Student: The target is an autophagy-related protein. Where is the site for the nanobody?

Tutor: It spans strands, helical segments and loops, including the target's C-terminal tail. Every structure and effect on binding here is a prediction model's informed guess, and none is measured.

Student: The target sequence is: MAKSYFKQEHDLEKRKAEAARIREKYPDRIPVIVEKAERSDIPSIDKKKYLVPADLTVGQFVYVIRKRIKLSPEKAIFIFVDNVLPPTGAIMSAIYEEKKDEDGFLYVTYSGENTFGFGFGW

The starting nanobody is: QVQLVESGGGLVQPGGSLRLSCAASGFTIERYLMIWVRQAPGKGPEWIAYIIGDRTGIRDDSTKGRFTISRDNAKNTLYLQMTSLKPEDTALYYCARLKNQIKMKIYRGPGTQVTVSS

Modelled complex:
């Protein structure tokens, strides 16, 4: 089961409507869903839906996530879009246009280092 | 088709060195988080090191300072340089790439055996 928790809680029609509403009301923002990777020991995020400035870099967005989950400075965090870690200098709006879901949201998963030792699917 | 093939293992005396290689095909290794993992007899898998872009990490508790991870993008190959080897480093070593980030499932190769013994 690779389906996002947000997708499980909201049907496609509702997700499309919400993303369209956000894009219409805030054309210089991109709608992003942020979720923790399954079995990651990194702190859970309490807010999943973000309106991200179009010119924000991946590195800047990672910083936003770190602050939101209050991650200790020595702990690594990894951000995935479509199973790929984007370069830290990449622009979030460029990633959005290339990788957005059919519902109009960009899905971002984060994880910590310890998840490498859990649940390997040999 | 994603494929990973490890090599470079063998029998080595304590204090020795080995360089493990992981040849990747079916994807561009530079664009993915890559990991070295080992599994010693009777133990669960243990991650050792990762590389993504310009960043690396080494599991600090038993290997830091002795192991180095690197990548040759032109050869699409991942490396693990091991020095000052100890009997405790005896394990099957394999490289990995994520298959499913939600469930943290991996692609991996068959592994290469490292045996550190007098």
């Amino acid at each position: 089961m690779a389906k996002s928790y947000f997708k499980q809680e909201h049907d496609l029609e509702k997700r499309k409507a919400e993303a369209a509403r956000i894009r219409e009301k805030y054309p210089d923002r991109i709608p992003v869903i942020v979720e923790k990777a399954e079995r990651s020991d990194i702190p859970s995020i309490d807010k999943k839906k973000y309106l991200v400035p179009a010119d924000l870099t991946v590195g800047q967005f990672v910083y936003v996530i770190r602050k939101r989950i209050k991650l200790s400075p020595e702990k690594a965090i990894f951000i995935f879009v479509d199973n790929v870690l984007p370069p830290t200098g990449a622009i979030m709006s460029a990633i959005y246009e290339e990788k957005k879901d059919e519902d109009g949201f960009l899905y971002v998963t984060y994880s910590g280092e310890n998840t490498f030792g859990f649940g390997f699917g040999w | 088709q994603v494929q990973l093939v490890e090599s470079g293992g063998g029998l080595v005396q304590p204090g020795g060195s080995l360089r493990l290689s992981c040849a990747a095909s079916g994807f561009t290794i530079e664009r993915y988080l890559m990991i070295w993992v080992r599994q010693a007899p009777g133990k669960g898998p243990e991650w050792i090191a990762y590389i993504i872009g310009d960043r690396t990490g080494i599991r600090d508790d038993s290997t830091k300072g002795r192991f180095t991870i690197s990548r040759d993008n032109a050869k699409n190959t991942l490396y693990l340089q091991m020095t000052s080897l100890k009997p405790e480093d005896t394990a099957l070593y394999y490289c990995a790439r994520l298959k499913n980030q939600i469930k943290m499932k991996i692609y991996r190769g068959p592994g290469t055996q490292v045996t550190v013994s007098s």

Numbering runs sequentially along each chain, without an antibody scheme. How does the first candidate, R31D in CDR1, fare?

Tutor: The start has no reliable pose, so Arg31 has no assignable partners. By the model, this candidate is about as likely to bind. It cannot be placed reliably either, and the start remains the incumbent.

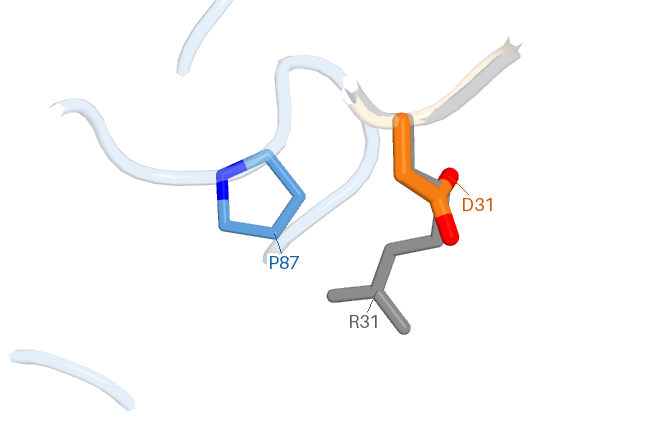
R31D near target Pro87, with the old binder overlaid on the new pose, the old side chain gray, the new one orange and target residues blue. Throughout, dashed lines are the polar contacts of just the one model drawn; the discussion ignores those that don't recur across predictions.

Student: What about I52V/Q101A/K103H, across CDR2 and CDR3?

Tutor: Again, the old residues have no dependable contacts. This candidate is far more likely to bind, by the model, and becomes the incumbent. Val52 rests against target Phe78 and Leu85. Ala101 fits against target Phe80 and Thr109, its backbone hydrogen-bonding to Asn83, while His103 hydrogen-bonds to target Glu38. Compact nonpolar side chains plausibly suit the two phenylalanines, but no single replacement can take the credit.

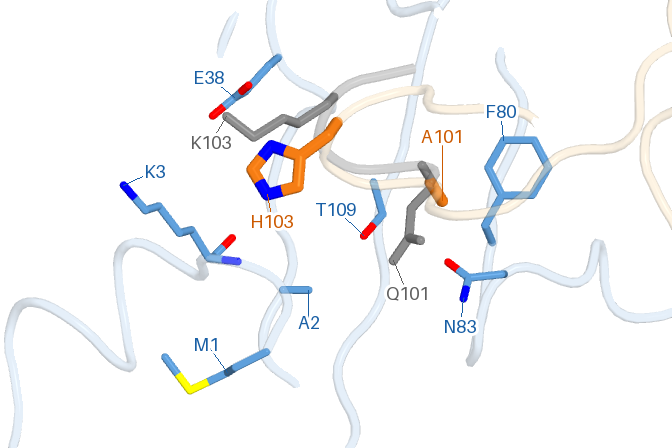
Q101A/K103H with target residues including Glu38, Phe80, Asn83 and Thr109.

Student: In CDR1, Leu33 now lies against target Phe80 and Phe116. What does L33Q do?

Tutor: The model makes binding far less likely and finds no dependable pose. A polar amide is probably a poor substitute for leucine beside two aromatic rings.

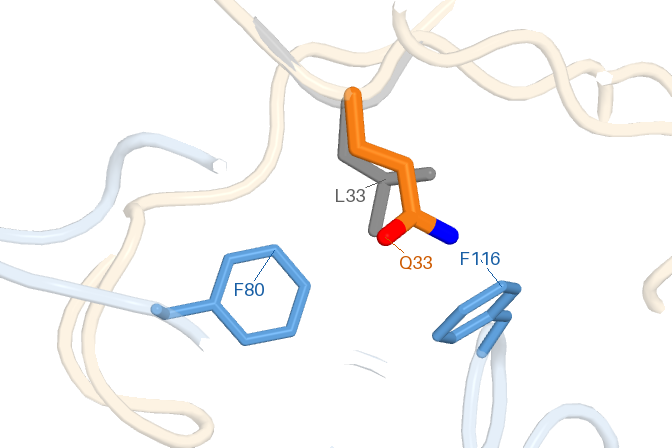
L33Q overlaid on the earlier pose, with target Phe80 and Phe116.

Student: And V52Q, where valine meets target Phe78 and Leu85?

Tutor: It is far less likely to bind, by the model, and its placement becomes uncertain. Glutamine is longer and needs hydrogen-bond partners, which this greasy patch may not offer.

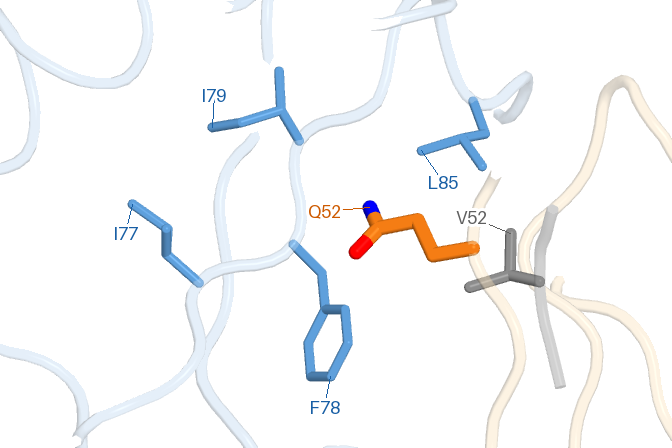
V52Q with target Ile77, Phe78, Ile79 and Leu85.

Student: Ile106 in CDR3 contacts target Phe120 and Trp122. How about I106L?

Tutor: By the model, binding is more likely, so this is the new incumbent. Leu106 only grazes target Phe116, Gly119 and Phe120, and binder Arg31 loses its packing against target Val84. However, binder Met104 gains a backbone-to-backbone hydrogen bond with target Gly119. The different branching may help the loop settle along the tail.

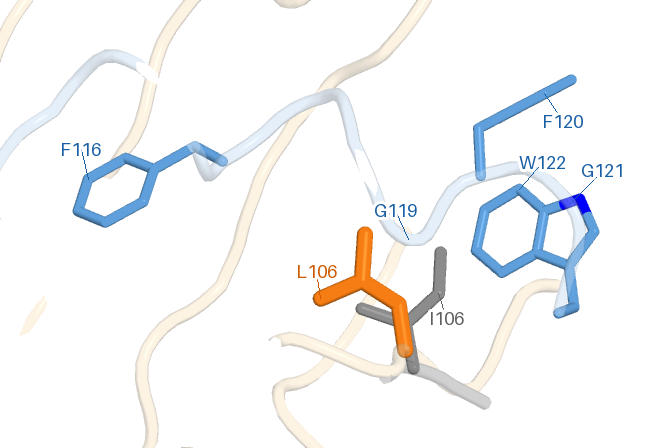
I106L with target Phe116 and Gly119 through Trp122.

Student: Next is R31N/V52I/K99L. What do the old residues touch?

Tutor: Arg31 hydrogen-bonds to the backbone of target Leu85 and Pro86 and leans on Pro87. Val52 meets target Phe78 and Leu85, and the backbone of CDR3's Lys99 bonds to target Asn83. The candidate is less likely to bind, by the model. Leu99 keeps that bond and Ile52 adds target Phe80, but Asn31 merely brushes target Val84 and Leu85. Binder Tyr94 and Met104 also lose contacts with the tail. Losing arginine may matter, though the replacements are not separated here.

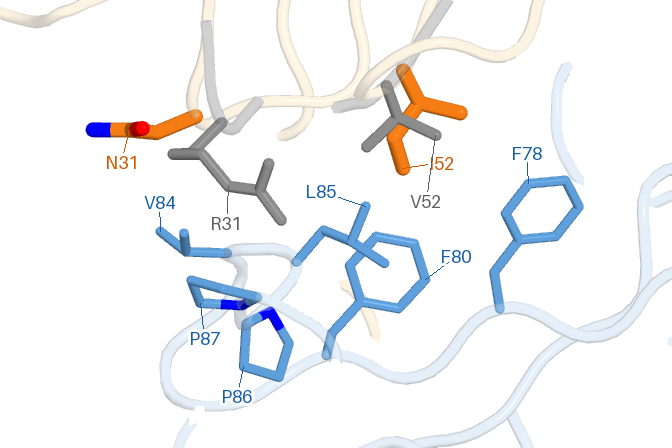
R31N/V52I with target Phe78, Phe80 and Val84 through Pro87.

Student: Leu98 in CDR3 sits against target Phe80 and Asn83. What happens with L98K?

Tutor: The model rates it far less likely to bind. Lys98 makes a backbone hydrogen bond to target Asn83 but gives up the packing. Despite some new contacts elsewhere, binder Val37, Pro45 and Tyr94 all lose target Phe120. A charge beside the aromatic surface may shift the whole interface.

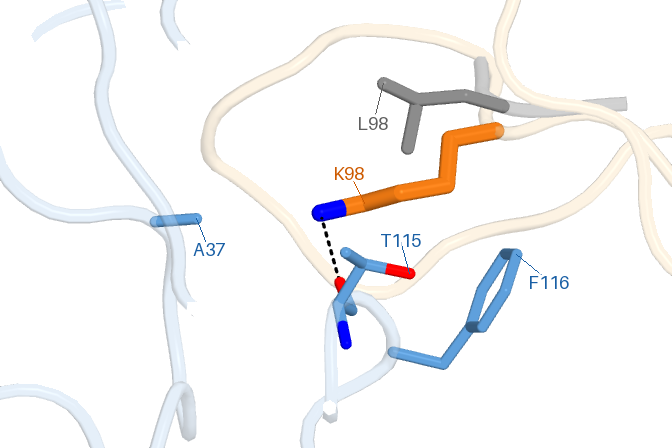
L98K with the old binder overlaid on the new pose, showing target Ala37, Thr115 and Phe116.

Student: What does R31D do in this incumbent, where arginine engages target Leu85 through Pro87?

Tutor: Binding becomes less likely, by the model. Asp31 just skims target Val84 and Leu85 and loses the hydrogen bonds, although binder Trp47 gains contact with target Glu113. Aspartate's short side chain cannot donate to backbone carbonyls as arginine's can. In the start, there was presumably no settled interface for this replacement to disturb.

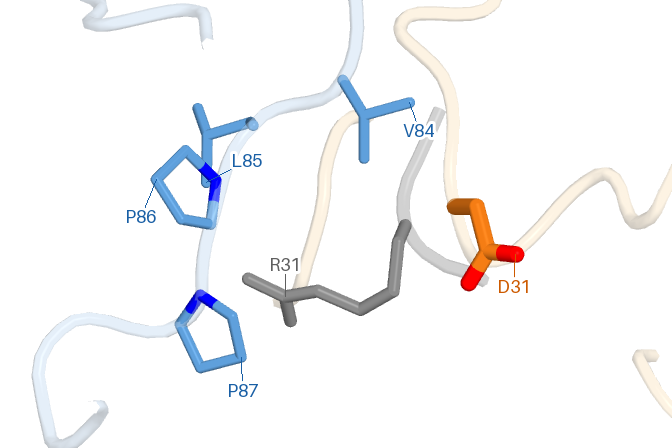
R31D with target Val84, Leu85, Pro86 and Pro87.

Student: Asn100 in CDR3 touches target Ala2. What about N100W?

Tutor: That candidate is far less likely to bind, by the model, and has no trustworthy pose. The old contact hardly explains so large an effect; perhaps tryptophan lacks room or alters the loop's shape.

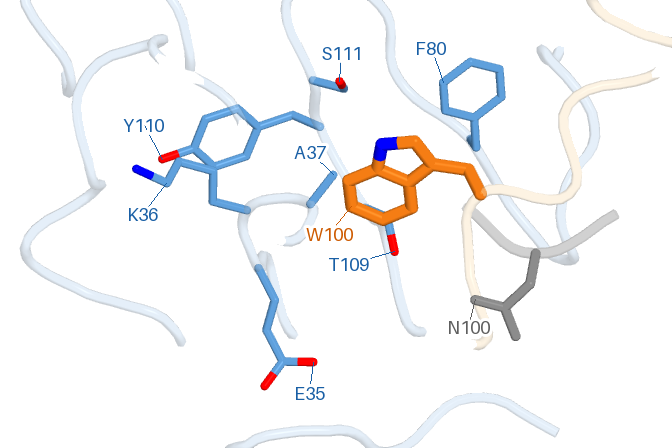
N100W overlaid on the earlier pose, with target residues including Glu35, Lys36, Phe80 and Thr109.

Student: Further along CDR3, Ile102 shares a backbone-to-backbone hydrogen bond with target Glu38. How does I102L fare?

Tutor: The model finds it more likely to bind, and it takes over as incumbent. Leu102 keeps the bond and adds packing against target Ser4 and Tyr5, while binder Tyr94 and Arg108 lose target Phe120. Branching farther from the backbone probably helps leucine reach the target's N-terminal segment.

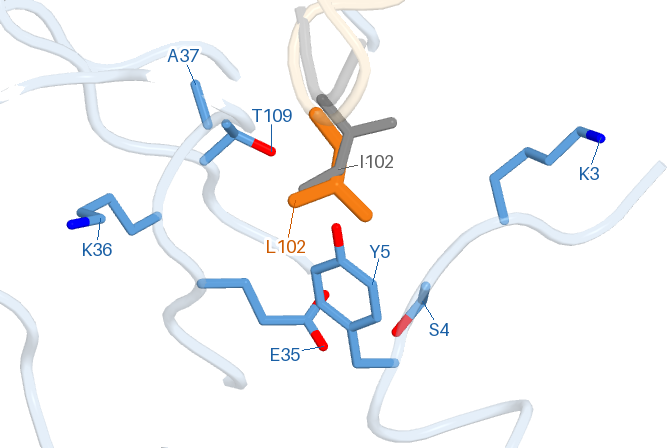
I102L with target residues including Ser4, Tyr5, Lys36 and Thr109.

Student: And L102D, replacing that leucine beside target Ser4, Tyr5 and Glu38?

Tutor: By the model, it is far less likely to bind. No reliable pose remains. Aspartate removes nonpolar surface and may be repelled by target Glu35 and Glu38 nearby.

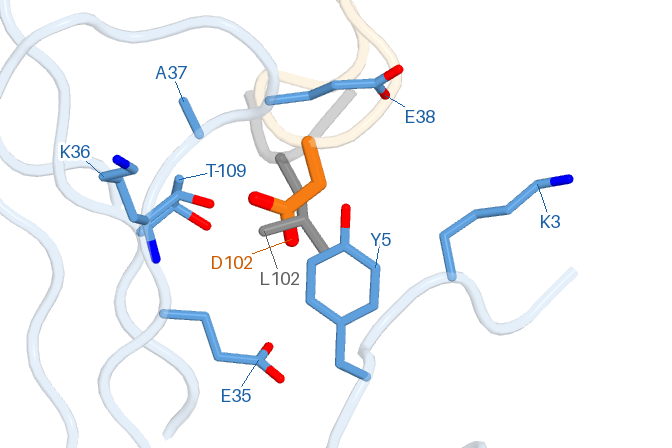
L102D overlaid on the earlier pose, with target residues including Tyr5, Glu35 and Glu38.

Student: What does L102S do at the same spot?

Tutor: It is less likely to bind than the incumbent, by the model, though the drop is smaller than with aspartate. Ser102 keeps the backbone bond to target Glu38 and adds a hydrogen bond to Thr109, but loses Ser4 and Tyr5. The new bond apparently does not repay the lost packing.

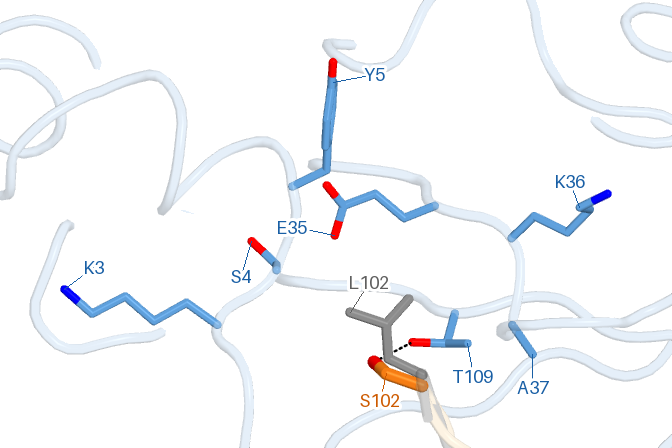
L102S with target residues including Ser4, Tyr5 and Thr109.

Student: Tyr50 in CDR2 lies against target Phe78, Glu113 and Phe116, and hydrogen-bonds to that glutamate. What follows from Y50V?

Tutor: Binding is far less likely, according to the model. Val50 makes no lasting contact, binder Tyr94 loses target Trp122, and binder Leu98 loses target Asn83. Valine seems too short to fill the ring's place, and it has no hydroxyl for the glutamate.

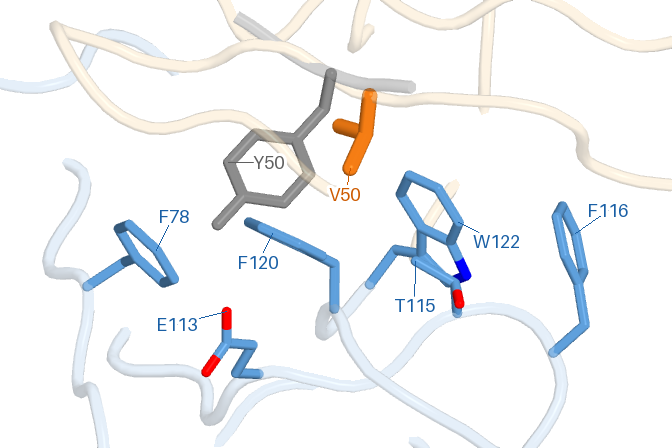
Y50V with target residues including Phe78, Glu113, Phe116 and Trp122.

Student: Gly57, also in CDR2, has no consistent target partner. How about G57R?

Tutor: The model judges it less likely to bind. Arg57 forms a salt bridge with target Glu113, but binder Leu33 loses target Phe80. The charge pair may be worth less than that packing, or the loop may need glycine's flexibility.

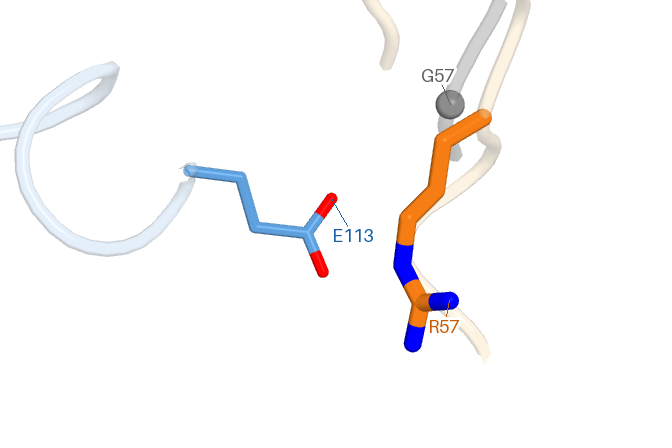
G57R with target Glu113.

Student: What does R31L/R55I/K105T change?

Tutor: In this incumbent, Arg31 pairs backbone to backbone with target Leu85. Arg55 in CDR2 hydrogen-bonds to the backbone of target Ile77 and rests on Phe78, and Lys105 in CDR3 lies against target Gly121. The candidate is less likely to bind, by the model. The new residues make only glancing contacts: Leu31 with target Val84 and Leu85, Ile55 with target Phe78, and Thr105 with target Gly119. Packing along the tail shows both gains and a loss. The missing hydrogen bonds are a plausible cause, but the blame cannot be divided.

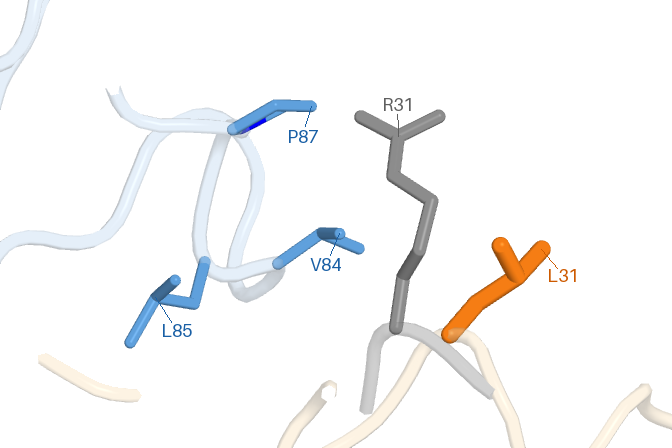
R31L with target Val84, Leu85 and Pro87.

Student: And L33M, where leucine contacts target Phe80 and Phe116?

Tutor: By the model, binding is less likely. Met33 keeps both partners, while binder Leu98 loses target Asn83. The contacts explain little here, though leucine's branched shape may fit more snugly than flexible methionine.

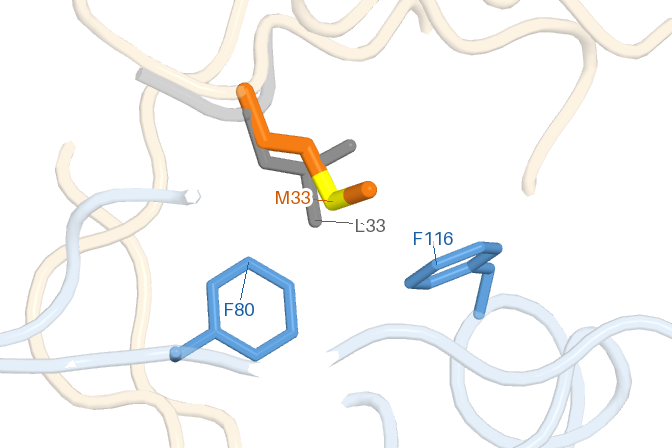
L33M with target Phe80 and Phe116.

Student: Which candidate ranks highest overall?

Tutor: The one carrying I52V/Q101A/I102L/K103H/I106L. By the model, it is far more likely to bind than the start, and its interface is confidently predicted. Its sequence is: QVQLVESGGGLVQPGGSLRLSCAASGFTIERYLMIWVRQAPGKGPEWIAYIVGDRTGIRDDSTKGRFTISRDNAKNTLYLQMTSLKPEDTALYYCARLKNALHMKLYRGPGTQVTVSS

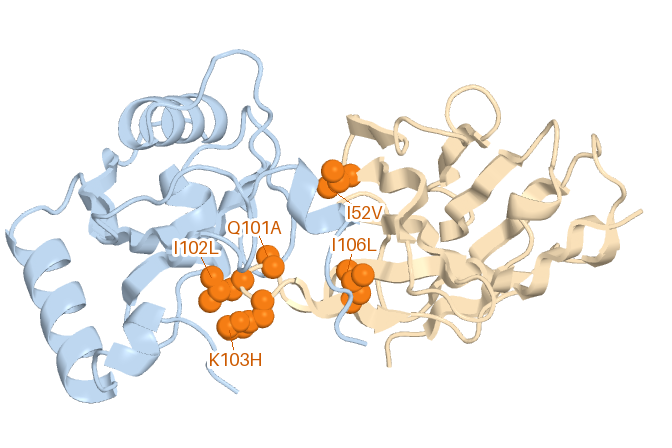
The whole final complex, with the target pale blue, the binder pale orange and side chains that differ from the start as orange spheres.

Student: So what does this target want from a binder?

Tutor: The predictions favor close nonpolar packing over target Phe78, Phe80 and Phe116. The binder supplies it through leucines at 33 and 98, compact Val52 and Ala101, and Tyr50, whose hydroxyl also reaches target Glu113. Leucine is preferred at 102, against target Ser4 and Tyr5, and at 106, which in the final complex joins framework residues around target Phe120 and Trp122.

Around that core, they favor keeping the hydrogen bonds from binder Arg31 and Arg55 to the target's backbone, from His103 to target Glu38, and from the CDR3 backbone to target Glu38 and Asn83. They disfavor polar or charged replacements at binder positions 33, 52, 98 and 102, a small side chain at 50, a bulky one at 100, and new polar contacts that come at the expense of existing packing.